Substitutions in a minibinder designed against a Dasania cereblon family protein

The site posed a mixed chemical problem: nonpolar side chains lay among acidic residues, histidines and loops with exposed backbone. A binder had to cover the greasy patches without leaving nearby polar groups unpaired. The target was a cereblon family protein from Dasania, possibly a single domain of it, and the starting design was a helical minibinder of 72 residues.

Target sequence: MKTVDEMDFDSLLQGIDDGASPLVFCRCCHTPITSQHEQAIIGNNSHHRFTNPAGVNYHLRCFNNAHGCSITGPASEEYSWFAGYQWQLALCTECGEHLGWYYQYCRSSHSQRFFFGLIADRLMDQLG

Starting binder sequence: MRRLSRAEAREFAREVYRRVKRRLGNFRNSEEFTLAVIEIFEEMQREGRRVRINLVVLWRLVRQIAREDAAQ

The two are predicted to dock like this:
Amino acid sequence: MKTVDEMDFDSLLQGIDDGASPLVFCRCCHTPITSQHEQAIIGNNSHHRFTNPAGVNYHLRCFNNAHGCSITGPASEEYSWFAGYQWQLALCTECGEHLGWYYQYCRSSHSQRFFFGLIADRLMDQLG
Amino acid sequence: MRRLSRAEAREFAREVYRRVKRRLGNFRNSEEFTLAVIEIFEEMQREGRRVRINLVVLWRLVRQIAREDAAQ
């Protein structure tokens, strides 16, 4: 599981503009997860719909980074929805809610080495 | 553009926490804590304490400081 102390601080400490950044929050506990400025186009879209082997439908929003997530468990390619990417679970760092998956490209260099696919209806774009 | 060092980021987060604690005392609600962090950051920017920092990272640093304080 990655923590703040284990993250690349240069990448974490890169500034964002002053003023309001449109933050994205965990719907369960309202902790900040990422921002709308992190939205990533994966394939041809930043939004994707998938169904898992148990028949659960997911609407994913893709992000370059989600510093409010803990990445946990071993990496797996099994049932990966994104060709060439292995996945690990992405959980809210504060409440443990399963927010989605961390995807990492498992071969040589690739333009999108990693991203987060987060479950849209477990996120909130505003508090209150 | 200049980045904050680890030490500078922690010092900024400590000041944010001091203001959060003064405003809220012992908070019990994560939403209340989060809104206070955001409001205080904005207030400090208006005071001329302009700092370029990822707000999710700031929130996590302030949360760590709060946890350490509660453990004493």

All structures and outcomes reported here came from computation, and no affinity was measured. Each candidate carried one or more substitutions in the binder and was compared with the baseline, the best design up to that point.

1. N54G ranked worse than the starting design. Binder N54, in the loop before helix 3, had only grazed target L12, I16, E38 and H67, and the glycine variant could not be placed reliably on the target. Such light contacts did not explain the loss, although glycine may have made the loop too flexible.

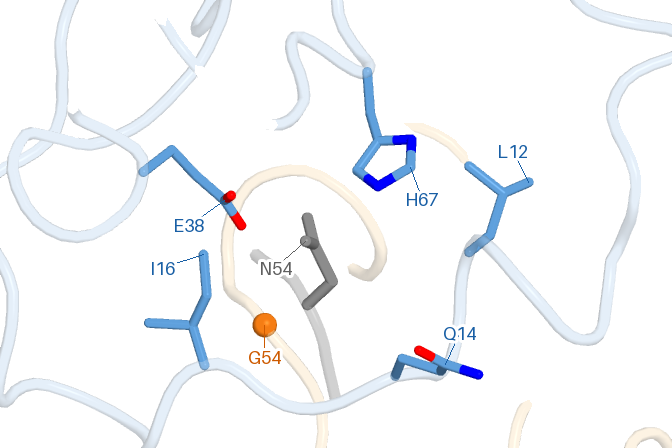
N54G near target L12, Q14, I16, E38 and H67, with the old side chain gray, the new one orange and target residues blue. The close-ups each come from a single predicted structure, whose polar contacts are dashed; the discussion ignores those that don't recur across predictions.

2. L55V was a predicted loss. Binder L55, in helix 3, had rested against target L23, and with valine the binding mode became uncertain. Valine is shorter and less suited to helices, so either reach or helix stability may have suffered.

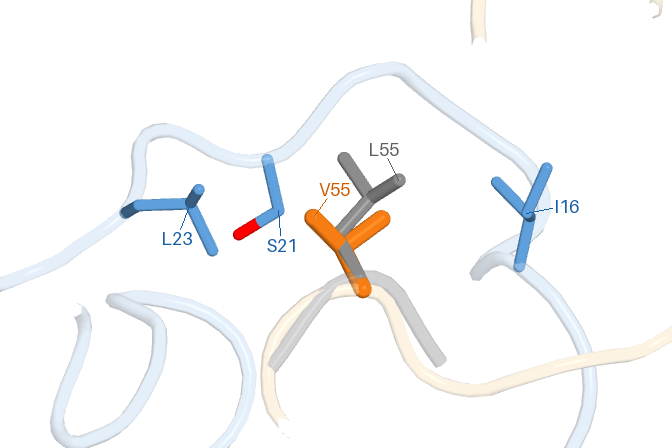
L55V with target I16, S21 and L23.

3. L4I/S30G/I38T came out behind in the prediction. Binder L4, in a loop, had brushed target L13. In helix 2, S30 had hydrogen-bonded to the backbone of target C29, and I38 had lain against target L23 and F25. No dependable complex emerged. Losing a hydroxyl at 30 and adding one at a nonpolar patch were both plausible causes.

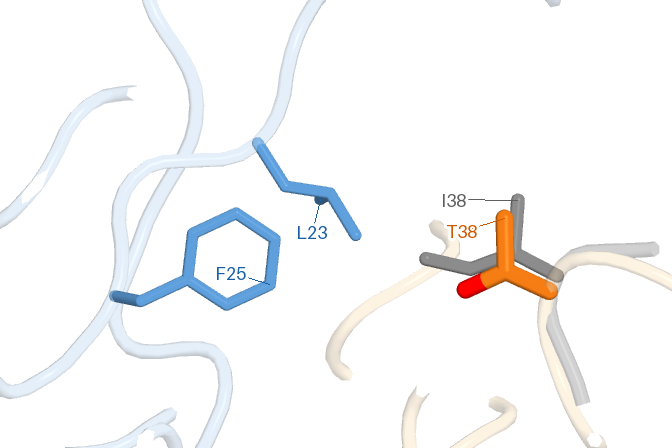
I38T with target L23 and F25.

4. E31R/Q45L ranked about level with the baseline and was not kept. In helix 2, binder E31 had hydrogen-bonded to target H30 and touched L127, whereas arginine only leaned on H30. Position 45 made no steady contact as either residue. Binder T34 gained contact with target F25 and a hydrogen bond to the H30 backbone, perhaps offsetting the loss.

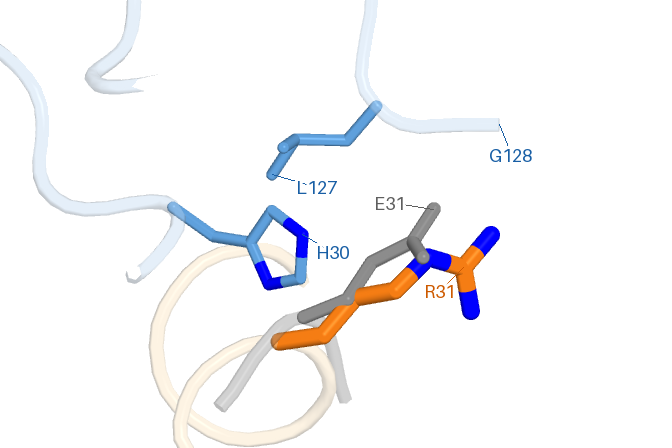
E31R with target H30, L127 and G128.

5. E31R/L35K/Q64E also left the prediction essentially unchanged and was set aside. Binder R31 now touched target H30 and L127, hydrogen-bonding to the former and to the backbone of the latter. K35 preserved the leucine's contact with target L127, and E64 in helix 3 sat closer against target V4. Binder S30 gained a hydrogen bond to target H30, and binder T34 repeated its gains. Added contacts thus did not guarantee a better rank.

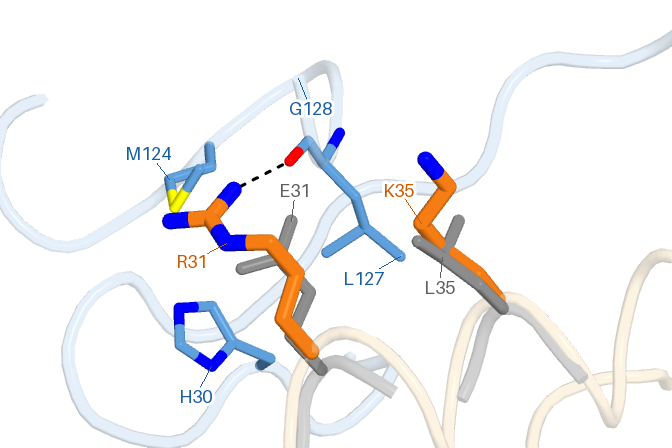
E31R/L35K with target H30, M124, L127 and G128.

6. R63H was expected to hurt. Binder R63, in helix 3, had formed a salt bridge with target E94, and the histidine variant had no well-defined placement. A shorter, mostly neutral side chain was probably a poor match for this acidic neighborhood.

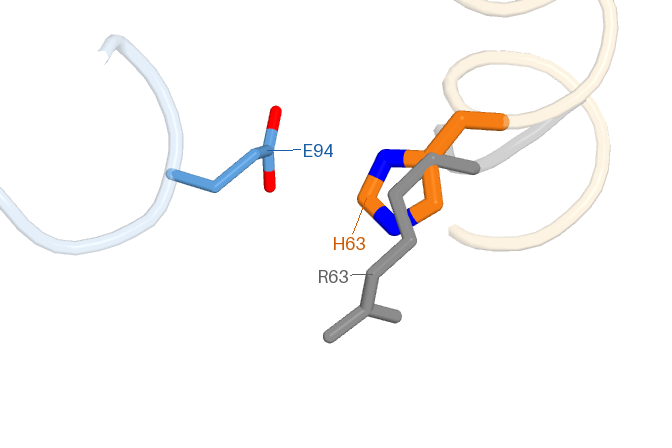
R63H with target E94.

7. E31P/L55N/Q64R ranked worse, and its complex was uncertain. The substitutions replaced the binder residues that had met target H30 and L127 (E31), covered L23 (L55) and skimmed V4 (Q64). Proline can disturb a helix, and asparagine is a poor partner for leucine, but no single cause was isolated.

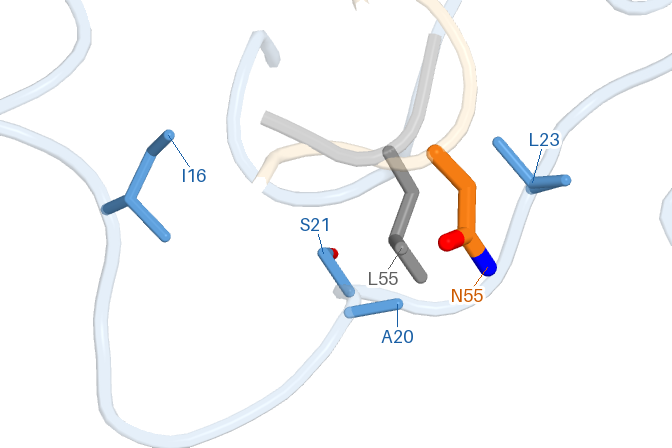
L55N with target I16, A20, S21 and L23.

8. R6T produced a predicted loss. In helix 1, binder R6 had paired with target D5 while lying against F9, and the threonine variant did not dock convincingly. Arginine offers both a charge and a long aliphatic stem, and threonine presumably could replace neither.

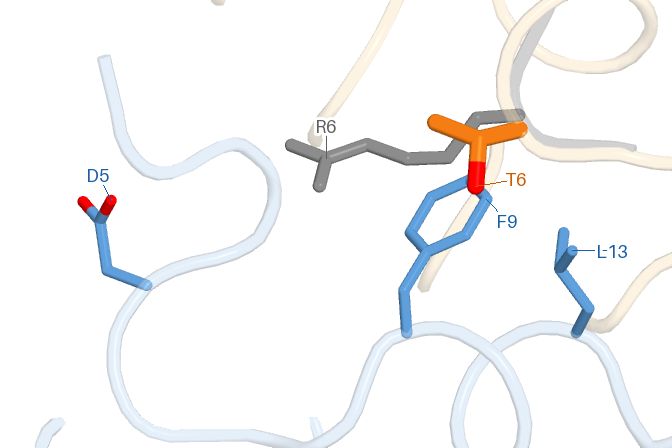
R6T with target D5, F9 and L13.

9. I53V came out ahead in the prediction and became the baseline. Binder I53, in the loop before helix 3, had made only glancing contact with target I16. Valine settled against target L12 and formed a backbone-to-backbone hydrogen bond with D17. Binder A9 also reached target L13, and binder F41 reached D18 and G19. Removing one carbon apparently let the binder and target loops fit more closely.

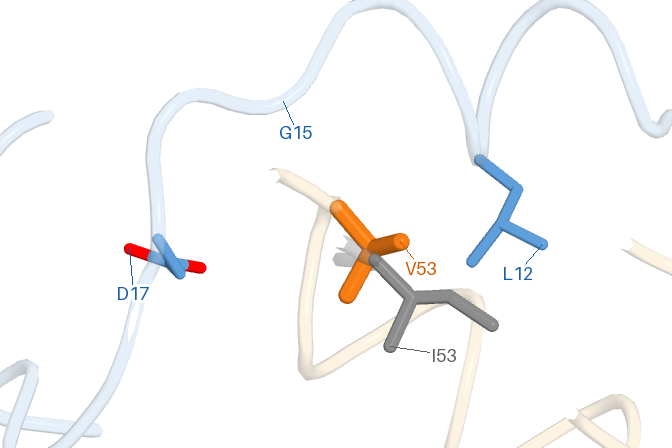
I53V with target L12, G15 and D17.

10. Q45Y/L55H/V57I ranked worse than the new baseline. Binder Q45 had by now been touching target D18 and hydrogen-bonding to its backbone, whereas tyrosine only brushed G19. H55 traded the leucine's contact and backbone hydrogen bond with target D17 for interactions with G19. In helix 3, I57 kept target L12 and H67 but lost S11. Binder F41 left target D18 and G19, and binder R10 shifted from target F9 to V4. A looser hold on the acidic loop was a likely cause.

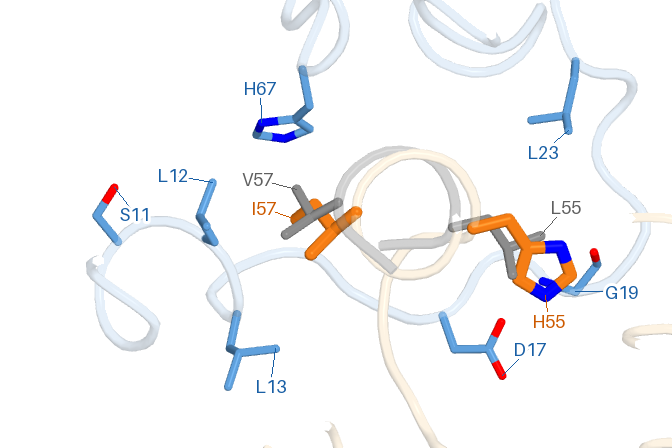
V57I/L55H with target S11, L12, L13, D17, G19, L23 and H67.

11. R60N was a large predicted loss. Binder R60, in helix 3, had hydrogen-bonded to the backbone of target H67, and no reliable arrangement was found with asparagine. Its short polar side chain may have covered this surface poorly, and it also tends to weaken helices.

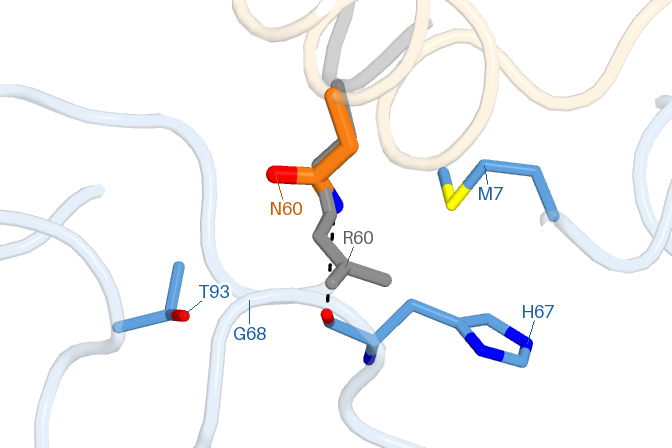
R60N with target M7, H67, G68 and T93.

12. R6G/I38V fell far behind in the prediction, with the binder's position unresolved. Binder R6 had covered target F9, and I38 had covered target L23 and F25. Both substitutions removed material from nonpolar contacts, and glycine may also have loosened helix 1. Their shares could not be separated.

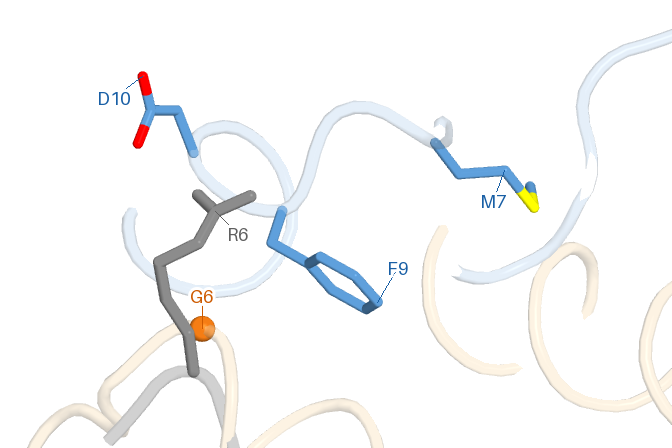
R6G with target M7, F9 and D10.

13. L35S/V57M/R60L was a predicted gain, and all three substitutions were carried forward. Binder S35 gave up most of the leucine's contact with target L127. M57 retained target S11, L12 and H67 and extended to D8, while L60 lay against H67 in place of the arginine's hydrogen bond. Elsewhere, binder T34 bonded to the target H30 backbone and L55 regained target L23, while binder E42 and L58 lost target G19 and L12, respectively. Better nonpolar coverage by helix 3 may have contributed, and the hydrogen bond from position 60 was evidently dispensable in this combination.

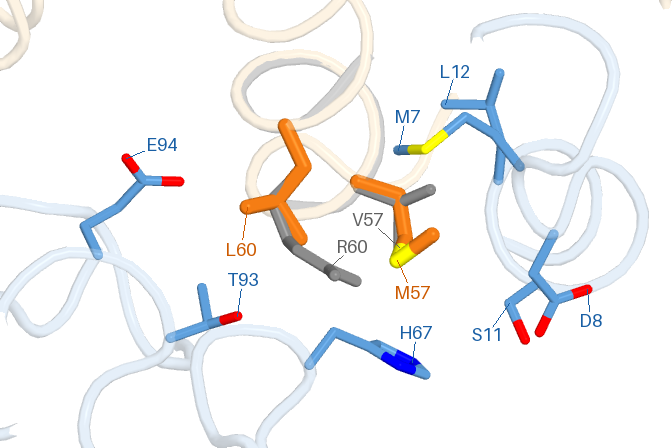
V57M/R60L with target M7, D8, S11, L12, H67, T93 and E94.

14. I38A/L60N ranked far worse and yielded no trustworthy complex. Alanine shortened the binder side chain facing target L23 and F25, while asparagine replaced the leucine against target H67. Asparagine at 60 had already been costly on its own, so the effect of I38A remained unclear.

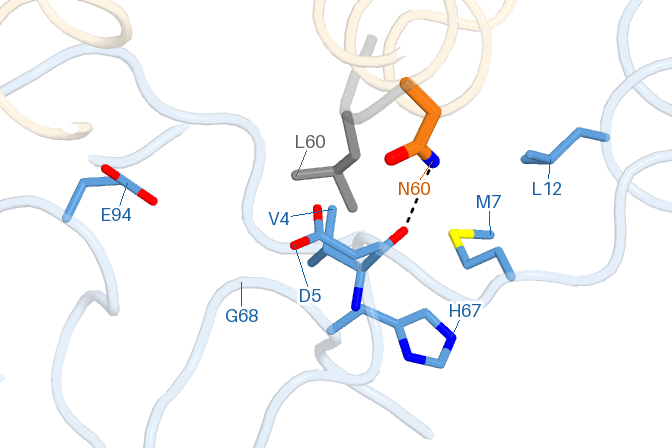
L60N with target V4, D5, M7, L12, H67, G68 and E94.

15. L55M/R67Y was expected to hurt. Binder M55 still touched target D17 and L23 but lacked the backbone hydrogen bond to D17. In helix 3, Y67 exchanged a salt bridge with target E94 for contact with M1. Binder T34 lost its bond to the target H30 backbone, and Q45 lost packing against target D18. The new contact apparently did not repay the polar interactions given up.

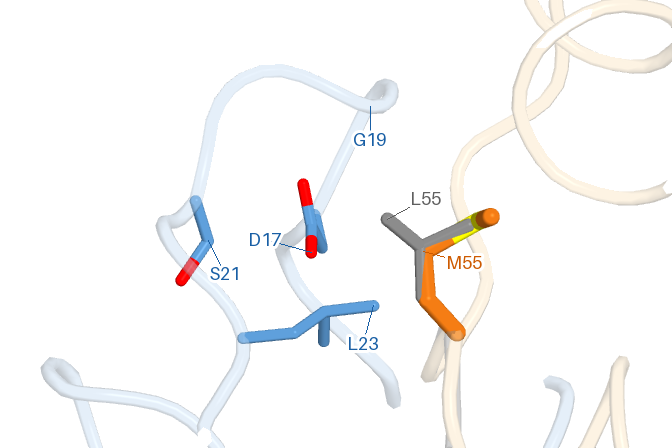
L55M with target D17, G19, S21 and L23.

16. E31K/R63K ranked better and was retained. Binder K31 stayed against target H30 and L127 but dropped the glutamate's hydrogen bond to the G128 backbone. K63 only grazed target E94, losing the salt bridge. Binder S30 gained a hydrogen bond to target H30, while Q45 and L60 lost packing against target D18 and H67, respectively. These contacts did not readily explain the gain, although added positive charge may have suited the acidic target.

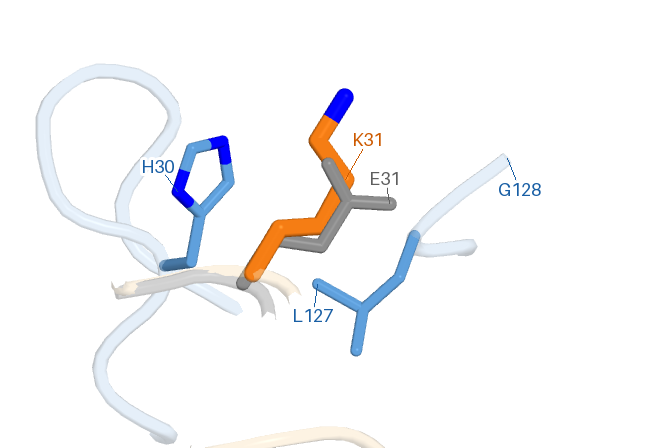
E31K with target H30, L127 and G128.

The best design overall carried E31K/L35S/I53V/V57M/R60L/R63K. It ranked far better than the starting design, and its interface was predicted with confidence.

Final binder sequence: MRRLSRAEAREFAREVYRRVKRRLGNFRNSKEFTSAVIEIFEEMQREGRRVRVNLVMLWLLVKQIAREDAAQ

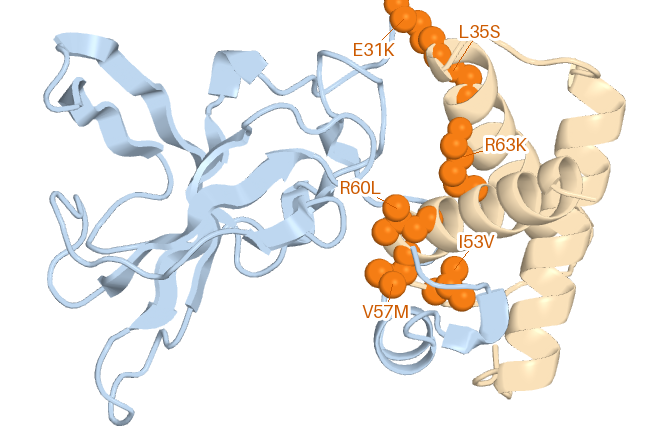
The final complex, with the target pale blue, the binder pale orange and side chains differing from the start as orange spheres.

The predictions favored a nonpolar center: binder I38 against target L23 and F25, L55 against L23, V56 and W59 around P32, and M57 against L12 and H67. Every replacement of I38 or L55 appeared in a losing candidate, although only L55V was tested alone. The clearest single gain came from valine at binder position 53, whose backbone paired with target D17.

Around this center, the predictions favored long, basic binder side chains: R6 and R10 near target D5 and F9, R67 paired with E94, and lysine or arginine at 63. Binder S30, T34 and Q45 supplied hydrogen bonds to the target backbone. Position 31 accepted glutamate, arginine or lysine, position 35 did not need leucine, and position 60 accommodated arginine or leucine. The substitutions that the predictions argued most directly against were asparagine at 60, threonine at 6, glycine at 54, valine at 55 and histidine at 63.